# A nanobody against a Spirochaetota glutaredoxin

The surface covered by this nanobody was a largely helical patch on a glutaredoxin from Spirochaetota. Together with the adjoining loops, it presented aromatic and small aliphatic side chains, several acidic groups and an arginine.

Target sequence: MIQIIGTKKCKETAKAIRSCKERNLAFQFVDLGQRTLSDGEWRSLFSAYSAEDLLDEASAYFIKEGYAWRSYDAAEELVAHPQLLKTPVLRCKGKVHLGYDPAVLTAWGAL

Starting nanobody sequence: QVQLVESGGGLVQPGRSLRLSCAASGYILISNLVAWYRQAPGKQRELVASIIGGVLIEYADSVKGRFTISRDNGKNTVYLQMNSLKPEDTAVYYCNVVRDDYWGQGTQVTVSS

Co-folded model of the target and the binder:
Amino acid sequence: MIQIIGTKKCKETAKAIRSCKERNLAFQFVDLGQRTLSDGEWRSLFSAYSAEDLLDEASAYFIKEGYAWRSYDAAEELVAHPQLLKTPVLRCKGKVHLGYDPAVLTAWGAL
Amino acid sequence: QVQLVESGGGLVQPGRSLRLSCAASGYILISNLVAWYRQAPGKQRELVASIIGGVLIEYADSVKGRFTISRDNGKNTVYLQMNSLKPEDTAVYYCNVVRDDYWGQGTQVTVSS
Repeated sequence: MIQIIGTKKCKETAKAIRSCKERNLAFQFVDLGQRTLSDGEWRSLFSAYSAEDLLDEASAYFIKEGYAWRSYDAAEELVAHPQLLKTPVLRCKGKVHLGYDPAVLTAWGAL
Repeated sequence: QVQLVESGGGLVQPGRSLRLSCAASGYILISNLVAWYRQAPGKQRELVASIIGGVLIEYADSVKGRFTISRDNGKNTVYLQMNSLKPEDTAVYYCNVVRDDYWGQGTQVTVSS
């Protein structure tokens, strides 16, 4: 089963969800507006990407909280404030891909 | 060029303590999942502990309560404090950056009477 991690307001997340529906791929939407990620889910993401790769420096929260002007631990901030995460994150059977990619979804649907 | 260098191993009696260090050059450890693994003679390499961020820490069941993983961001170094050492802890200990599969050369820990 493919997990799509993101938010309802993220257009790229919506594209991933729509792509799975149109291709009849089994998926689960993990809505960061409704829950946080578990430690195991975070470890899975960090096994594939650095915290800096996952951190959305263009997000409104990053800019509003002034991260560019202070020292911070990217992993701690992401875990504490999941709105900092680049979305969507696609996850299936231990594989992780940052961003919407219909070829990845098709390939993972065949697993 | 990325290098990971483990240090702090040695020969100690059971019940004693050691502190291992993993220092990195050419790579920033703070934002990455870092693990300690160990390999005893004739055995497969096994996870001992891992860390990313100050709060995402895991330990193997065999070392919980005795070993502590930590980091010093100013020194770009990850530590493994090993207390109450047992002969079963005898192994070569390796530092690993999980995402990129970088490994150090290892440091020998021998726990013997």

All structures and binding effects were computed with a model, and none was measured. Residues are numbered sequentially along each chain, not by an antibody scheme. Every mutation was made in the nanobody, and each mutant was compared with the parent sequence, meaning the best design up to that point.

## 1. L33W

Leu33, in CDR1, lay against Phe46 and Ser47 of the target. Predicted binding by the L33W mutant trailed that of the parent sequence.

The tryptophan touched the target's Arg43 and Ser47 but not Phe46. The nanobody's Ile52 gained Arg43 and lost Ala75, its Val98 left Ser47, and its Ser31 lost a backbone hydrogen bond to Ala51. The indole was probably too bulky to fit without displacing its neighbors.

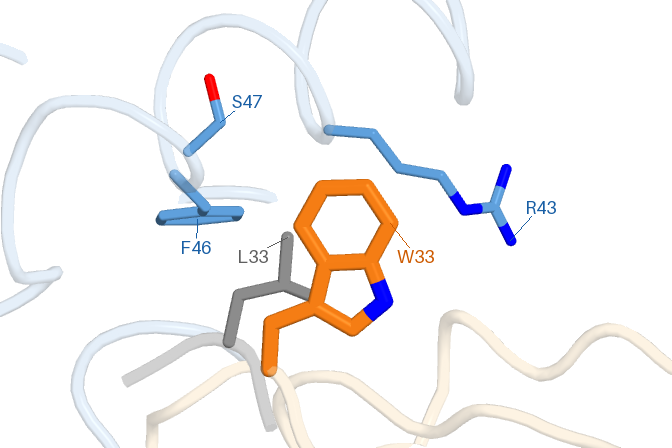
The L33W site with target residues Arg43, Phe46 and Ser47; in all close-ups the old side chain is gray, the new one orange and the target's residues blue. These views use one predicted model apiece and draw its polar contacts as dashes; the text follows the consensus of the predictions, so the two can differ.

## 2. I52V

Ile52, in CDR2, rested on the target's Phe46 and Ala75. Benchmarked against the parent sequence, the I52V mutant ranked about equally for predicted binding.

Valine, shorter by one carbon, kept Phe46 and gave up Ala75, suggesting that the latter contact contributed little. Isoleucine was retained.

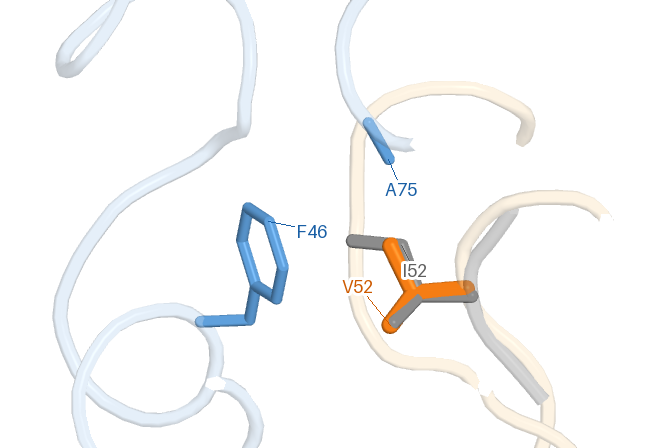
The I52V site with target residues Phe46 and Ala75.

## 3. G53L

Gly53, in CDR2, only grazed Asp73, Ala75 and Glu76 of the target. When G53L was computed against the parent sequence, the outcome was strongly negative for binding.

The model could not place the mutant reliably, so no new contacts could be assigned. Glycine allows close approach and unusual backbone angles, and leucine may have denied the loop either one.

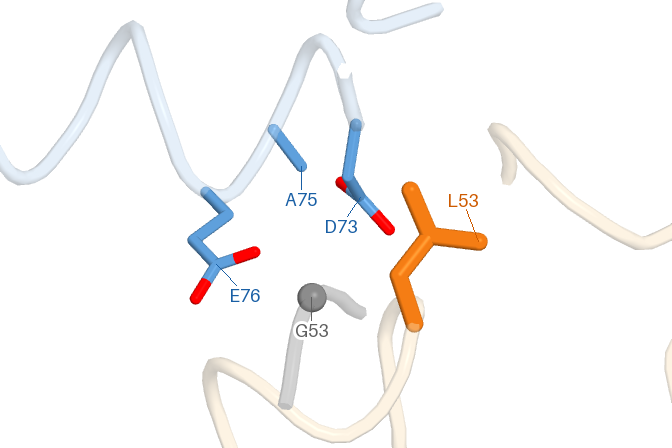
The G53L site with target residues Asp73, Ala75 and Glu76.

## 4. S50F

The nanobody's Ser50, in CDR2, made marginal contact with the target's Arg43. S50F was predicted to be a severe impairment relative to the parent sequence.

No dependable binding geometry emerged. An aromatic ring can stack against arginine, but there was probably too little room for one here.

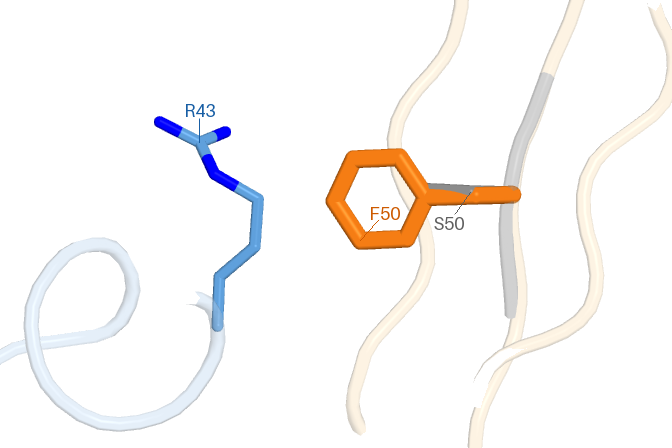
The S50F site with target residue Arg43.

## 5. L33E

Leu33 supplied a nonpolar contact to the target's Phe46 and Ser47. The modeled complex suggested that L33E greatly loosened binding compared with the parent sequence.

Glutamate merely brushed Ser47. The nanobody's Ser31 exchanged its backbone bond to Ala51 for hydrogen bonds to Asp73 and the Ala74 backbone, its Ile52 traded Ala75 for Arg43, and its Leu56 lost Trp42. A carboxylate is costly to strip of water beside a phenyl ring, which may explain the rearrangement.

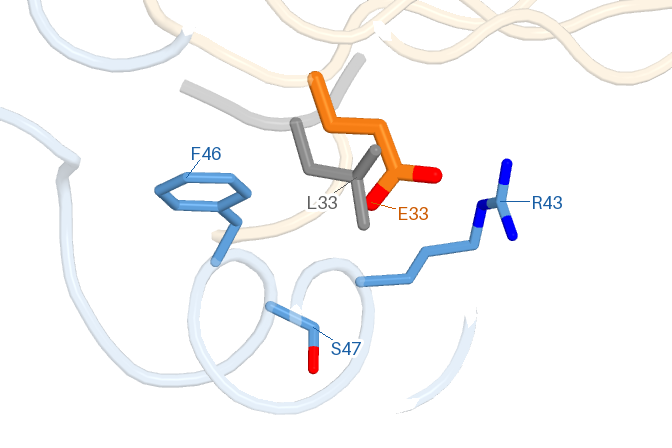
The L33E site with target residues Arg43, Phe46 and Ser47.

## 6. S31G

Ser31, in CDR1, formed a backbone-to-backbone hydrogen bond with the target's Ala51 and another hydrogen bond with Glu52. S31G, compared with the parent sequence, was predicted to enhance affinity.

Glycine kept the backbone bond and lost the one to Glu52. The contacts alone did not explain the gain, although a more flexible backbone might have settled more easily against the target. S31G was carried forward into the parent sequence.

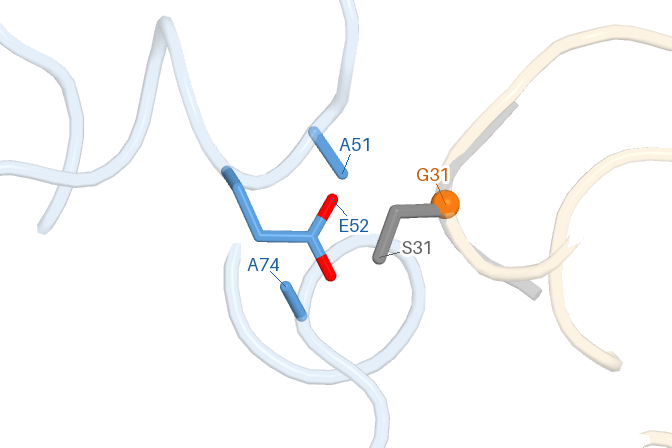
The S31G site with target residues Ala51, Glu52 and Ala74.

## 7. S50E

The nanobody's Ser50 sat just within reach of the target's Arg43. Computed binding by the S50E mutant fell behind that of the parent sequence.

The loss came even though glutamate lay against Arg43 and formed a salt bridge with it. As with phenylalanine, the side chain may have been too large, and the ion pair may not have repaid the cost of desolvating a charge.

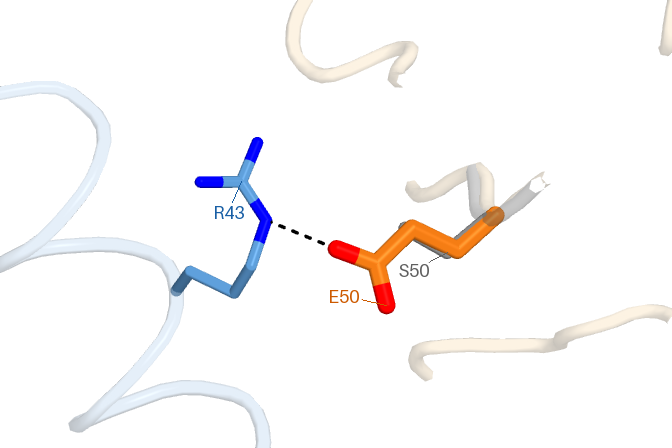
The S50E site with target residue Arg43.

## 8. N32V

Asn32, in CDR1, lightly touched the target's Ser50. Set against the parent sequence, the N32V mutant ranked about level in predicted binding.

Valine made fuller contact with that serine, but a nonpolar group probably gained little from so small and polar a partner. Asparagine stayed.

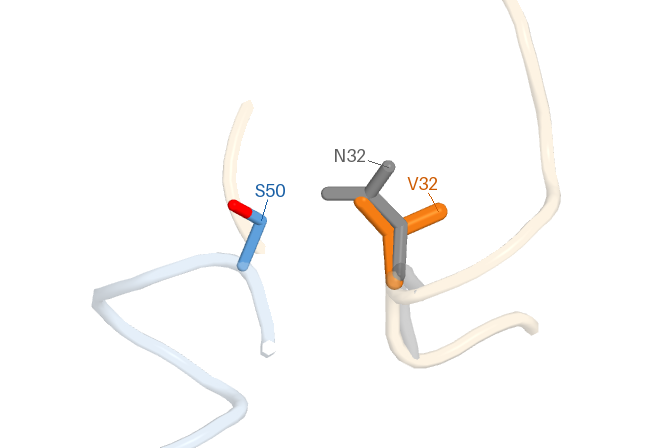
The N32V site with target residue Ser50.

## 9. V55D

Val55, in CDR2, leaned on the target's Glu76 and Val79. The computed comparison of V55D with the parent sequence came out essentially flat for binding.

Aspartate kept only a faint contact with Glu76, while the nanobody's Leu56 picked up Arg43. Tolerance of an acid near another acid suggested a position open to solvent, though the added contact may have compensated. Valine was kept.

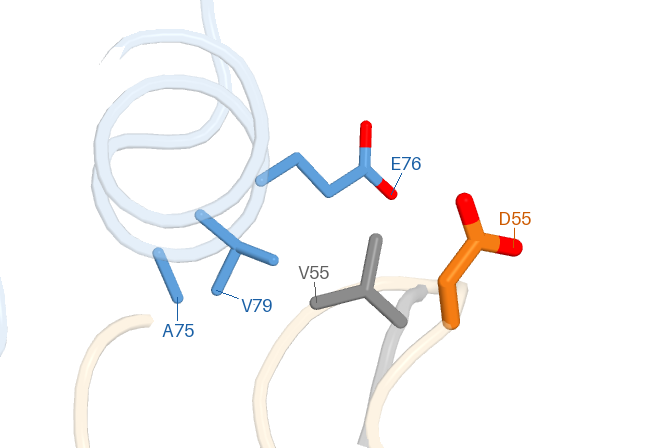
The V55D site with target residues Ala75, Glu76 and Val79.

## 10. G54R

Gly54, in CDR2, hydrogen-bonded through its backbone to the target's Glu76. In the prediction, G54R was a probable wash against the parent sequence.

A salt bridge to Glu76 took the place of the backbone bond. One polar interaction had apparently been traded for another of similar worth, and the mutation was not adopted.

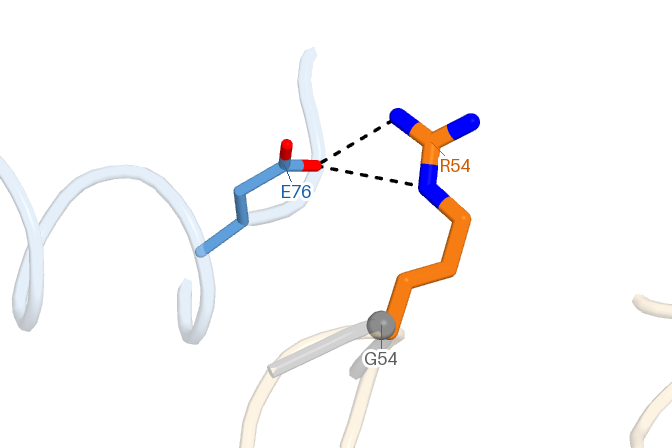
The G54R site with target residue Glu76.

## 11. R99K

Arg99, in CDR3, lay along the target's Ala48 and Tyr49 and formed a salt bridge with Asp53. The modeled complex suggested that R99K tightened binding relative to the parent sequence.

Lysine kept Ala48 and Tyr49, added the target's Ser50 and lost the salt bridge. Its slimmer, flexible chain may have followed this stretch of the target better than the broad guanidinium group allowed. R99K joined S31G in the parent sequence.

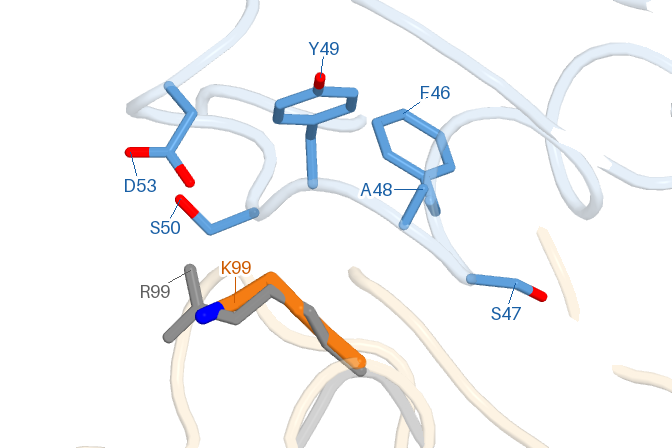
The R99K site with target residues Phe46, Ser47, Ala48, Tyr49, Ser50 and Asp53.

## 12. L56Q

In the current parent sequence, Leu56 of CDR2 contacted the target's Asp39 and Phe46. L56Q was predicted to reduce affinity by comparison.

Glutamine left both residues for the target's Val79. The nanobody's Ser50 gained a hydrogen bond to Arg43, and its framework residue Arg71 lost a salt bridge to Glu76. The polar amide was probably a poor substitute for leucine's snug, nonpolar fit against Phe46.

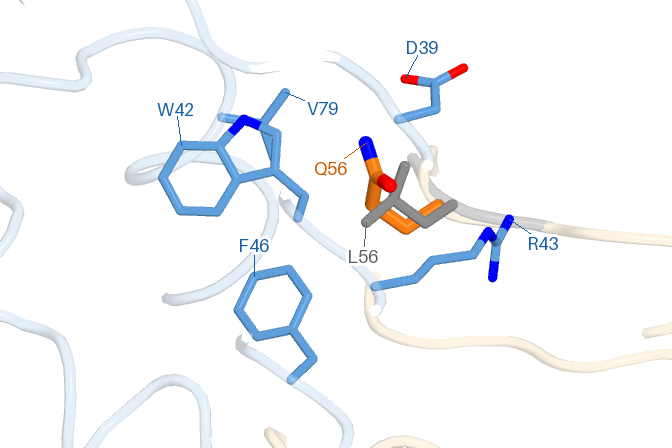
The L56Q site with target residues Asp39, Trp42, Arg43, Phe46 and Val79.

## 13. L33M

Leu33 still bridged the target's Phe46 and Ser47. Modeled binding by the L33M mutant was weaker than that of the parent sequence.

Methionine held Phe46 but touched Arg43 instead of Ser47, and the nanobody's Arg71 lost its salt bridge to Glu76. Taken with the tryptophan and glutamate results, this implied that the site needed leucine's compact, branched shape as well as its hydrophobicity.

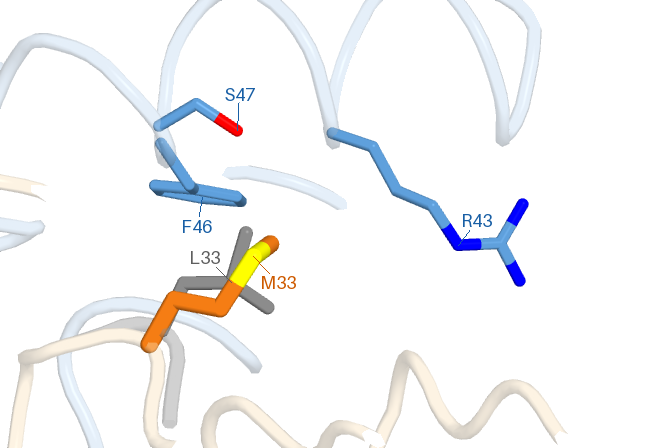
The L33M site with target residues Arg43, Phe46 and Ser47.

## 14. G54R

Gly54 retained its backbone hydrogen bond to the target's Glu76 when G54R was tested again, now alongside Lys99. Benchmarked against the parent sequence, the mutant ranked about equally for predicted binding.

Arginine again substituted a salt bridge to Glu76, an exchange that seemed indifferent to the change in CDR3. Glycine remained.

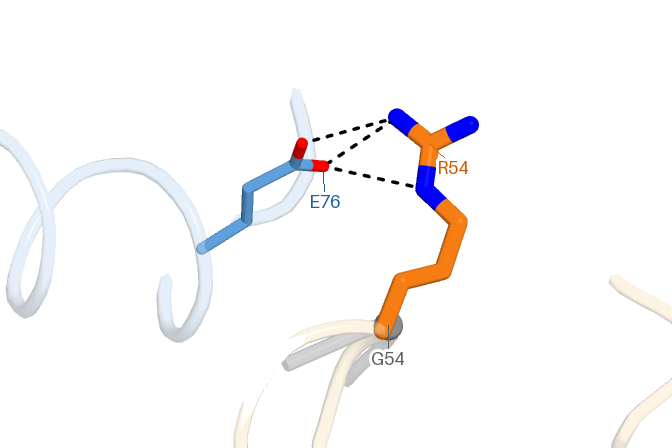
The G54R site with target residue Glu76.

## 15. S50T

The nanobody's Ser50 skimmed the target's Arg43. For S50T against the parent sequence, the computed outcome was neutral for binding.

Threonine made the same slight contact. The position evidently had room for an extra methyl group, whereas the larger phenylalanine and glutamate had both fared poorly. Serine was retained.

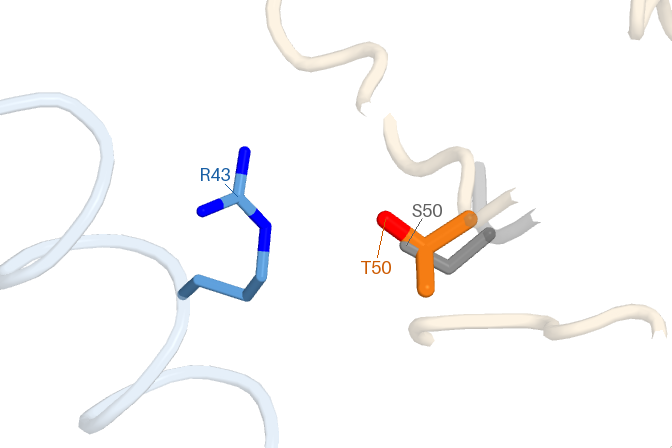
The S50T site with target residue Arg43.

## 16. L56Y

Leu56 sat against Asp39 and Phe46 of the target. The prediction marked L56Y as a major impairment relative to the parent sequence.

Tyrosine found no persistent contact with the target. Its long, rigid ring probably could not occupy the space that leucine filled. Like glutamine, it failed to keep the contact with Phe46.

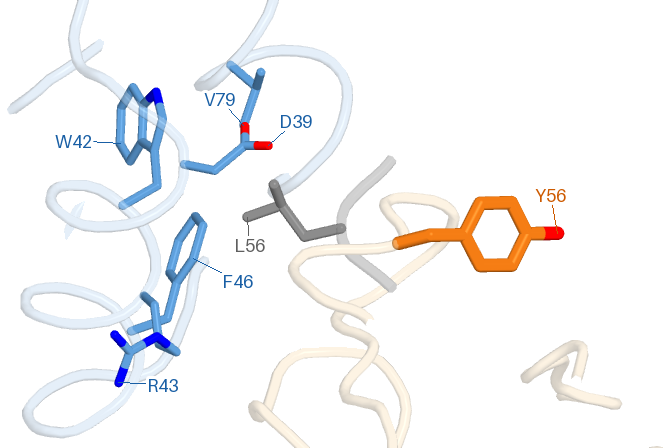
The L56Y site with target residues Asp39, Trp42, Arg43, Phe46 and Val79.

## 17. G54S

Gly54 engaged the target's Glu76 through its backbone alone. The modeled complex suggested that G54S left binding about the same as in the parent sequence.

Serine preserved the backbone bond and added a second hydrogen bond to Glu76. As with arginine, competition from water may have left the new interaction worth little. The parent sequence was unchanged.

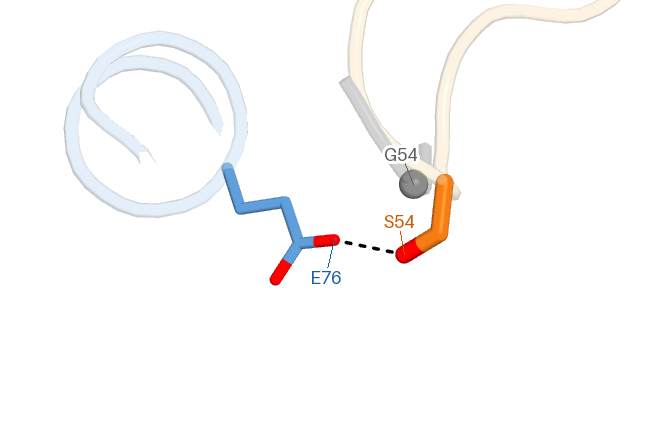
The G54S site with target residue Glu76.

## 18. E58R

Glu58, in CDR2, lay against the target's Arg43 and formed a salt bridge with it. E58R, compared with the parent sequence, was predicted to roughly preserve affinity.

The new arginine stayed in contact with Arg43 despite their like charges. Guanidinium groups can stack when solvent screens them, and the original salt bridge may have contributed little. Glutamate was kept.

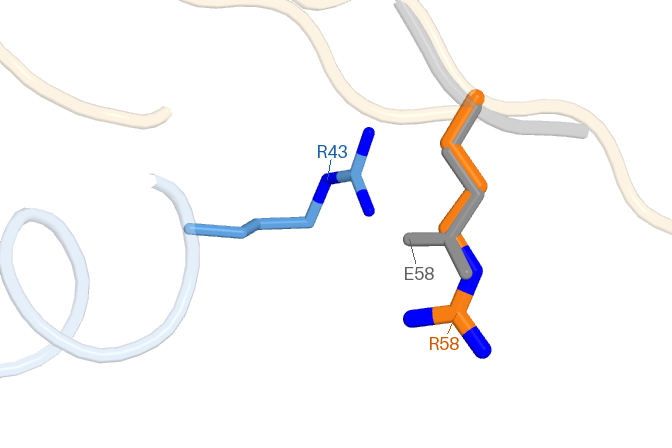
The E58R site with target residue Arg43.

## 19. K99V

Lys99 ran along the target's Ala48, Tyr49 and Ser50. Predicted binding by the K99V mutant trailed that of the parent sequence.

Valine kept Ala48 and Tyr49 but touched Ser47 in place of the target's Ser50. It lacked both lysine's reach and a positive charge near the target's Asp53, and either loss could have mattered. Lysine stayed.

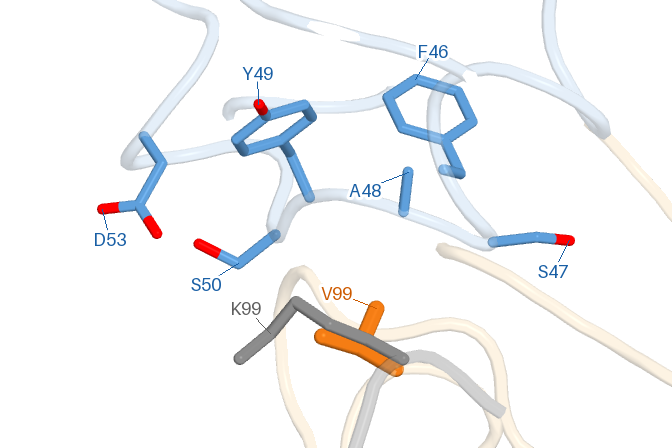
The K99V site with target residues Phe46, Ser47, Ala48, Tyr49, Ser50 and Asp53.

## The final design

The best design was S31G/R99K. Its predicted binding was far better than that of the starting nanobody, and its interface was modeled with confidence.

Final nanobody sequence: QVQLVESGGGLVQPGRSLRLSCAASGYILIGNLVAWYRQAPGKQRELVASIIGGVLIEYADSVKGRFTISRDNGKNTVYLQMNSLKPEDTAVYYCNVVKDDYWGQGTQVTVSS

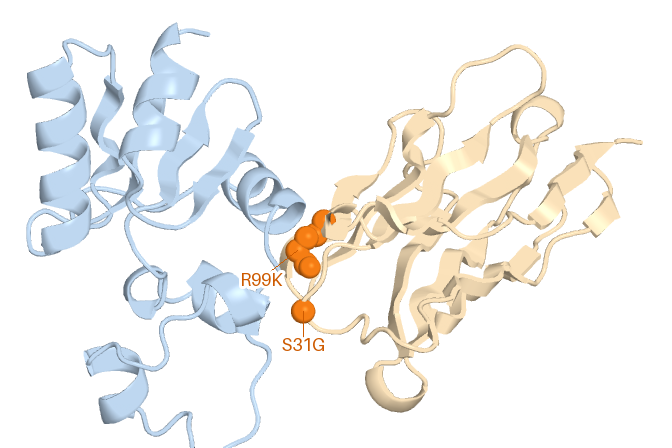
The whole final complex, with the target pale blue, the nanobody pale orange and the side chains that differ from the start as orange spheres.

## What this target wants from a binder

The predictions favored a close nonpolar fit around the target's Phe46, supplied by the nanobody's Leu33, Ile52 and Leu56. Neither leucine accepted any replacement tried, whereas valine could stand in at position 52. Nearby, the nanobody needed small residues: serine or threonine at 50, and glycine rather than leucine at 53.

Along the target's Ala48 to Ala51, the predictions preferred lysine at nanobody position 99, over both arginine and valine, and glycine at 31, with its backbone bond to Ala51 intact. The nanobody's Val98 on Ser47, and its Arg71 paired with Asp73 and Glu76, completed the interface but were never mutated. Positions 32, 54, 55 and 58 tolerated the changes tried without benefiting from them.

The changes to avoid were bulky rings at 33, 50 and 56, a large side chain at 53, acids at 33 and 50, and even methionine at 33 or glutamine at 56. Added salt bridges brought no predicted gain, and both improvements gave up a polar bond. On this surface, the predictions appeared to favor steric fit over additional polar interactions.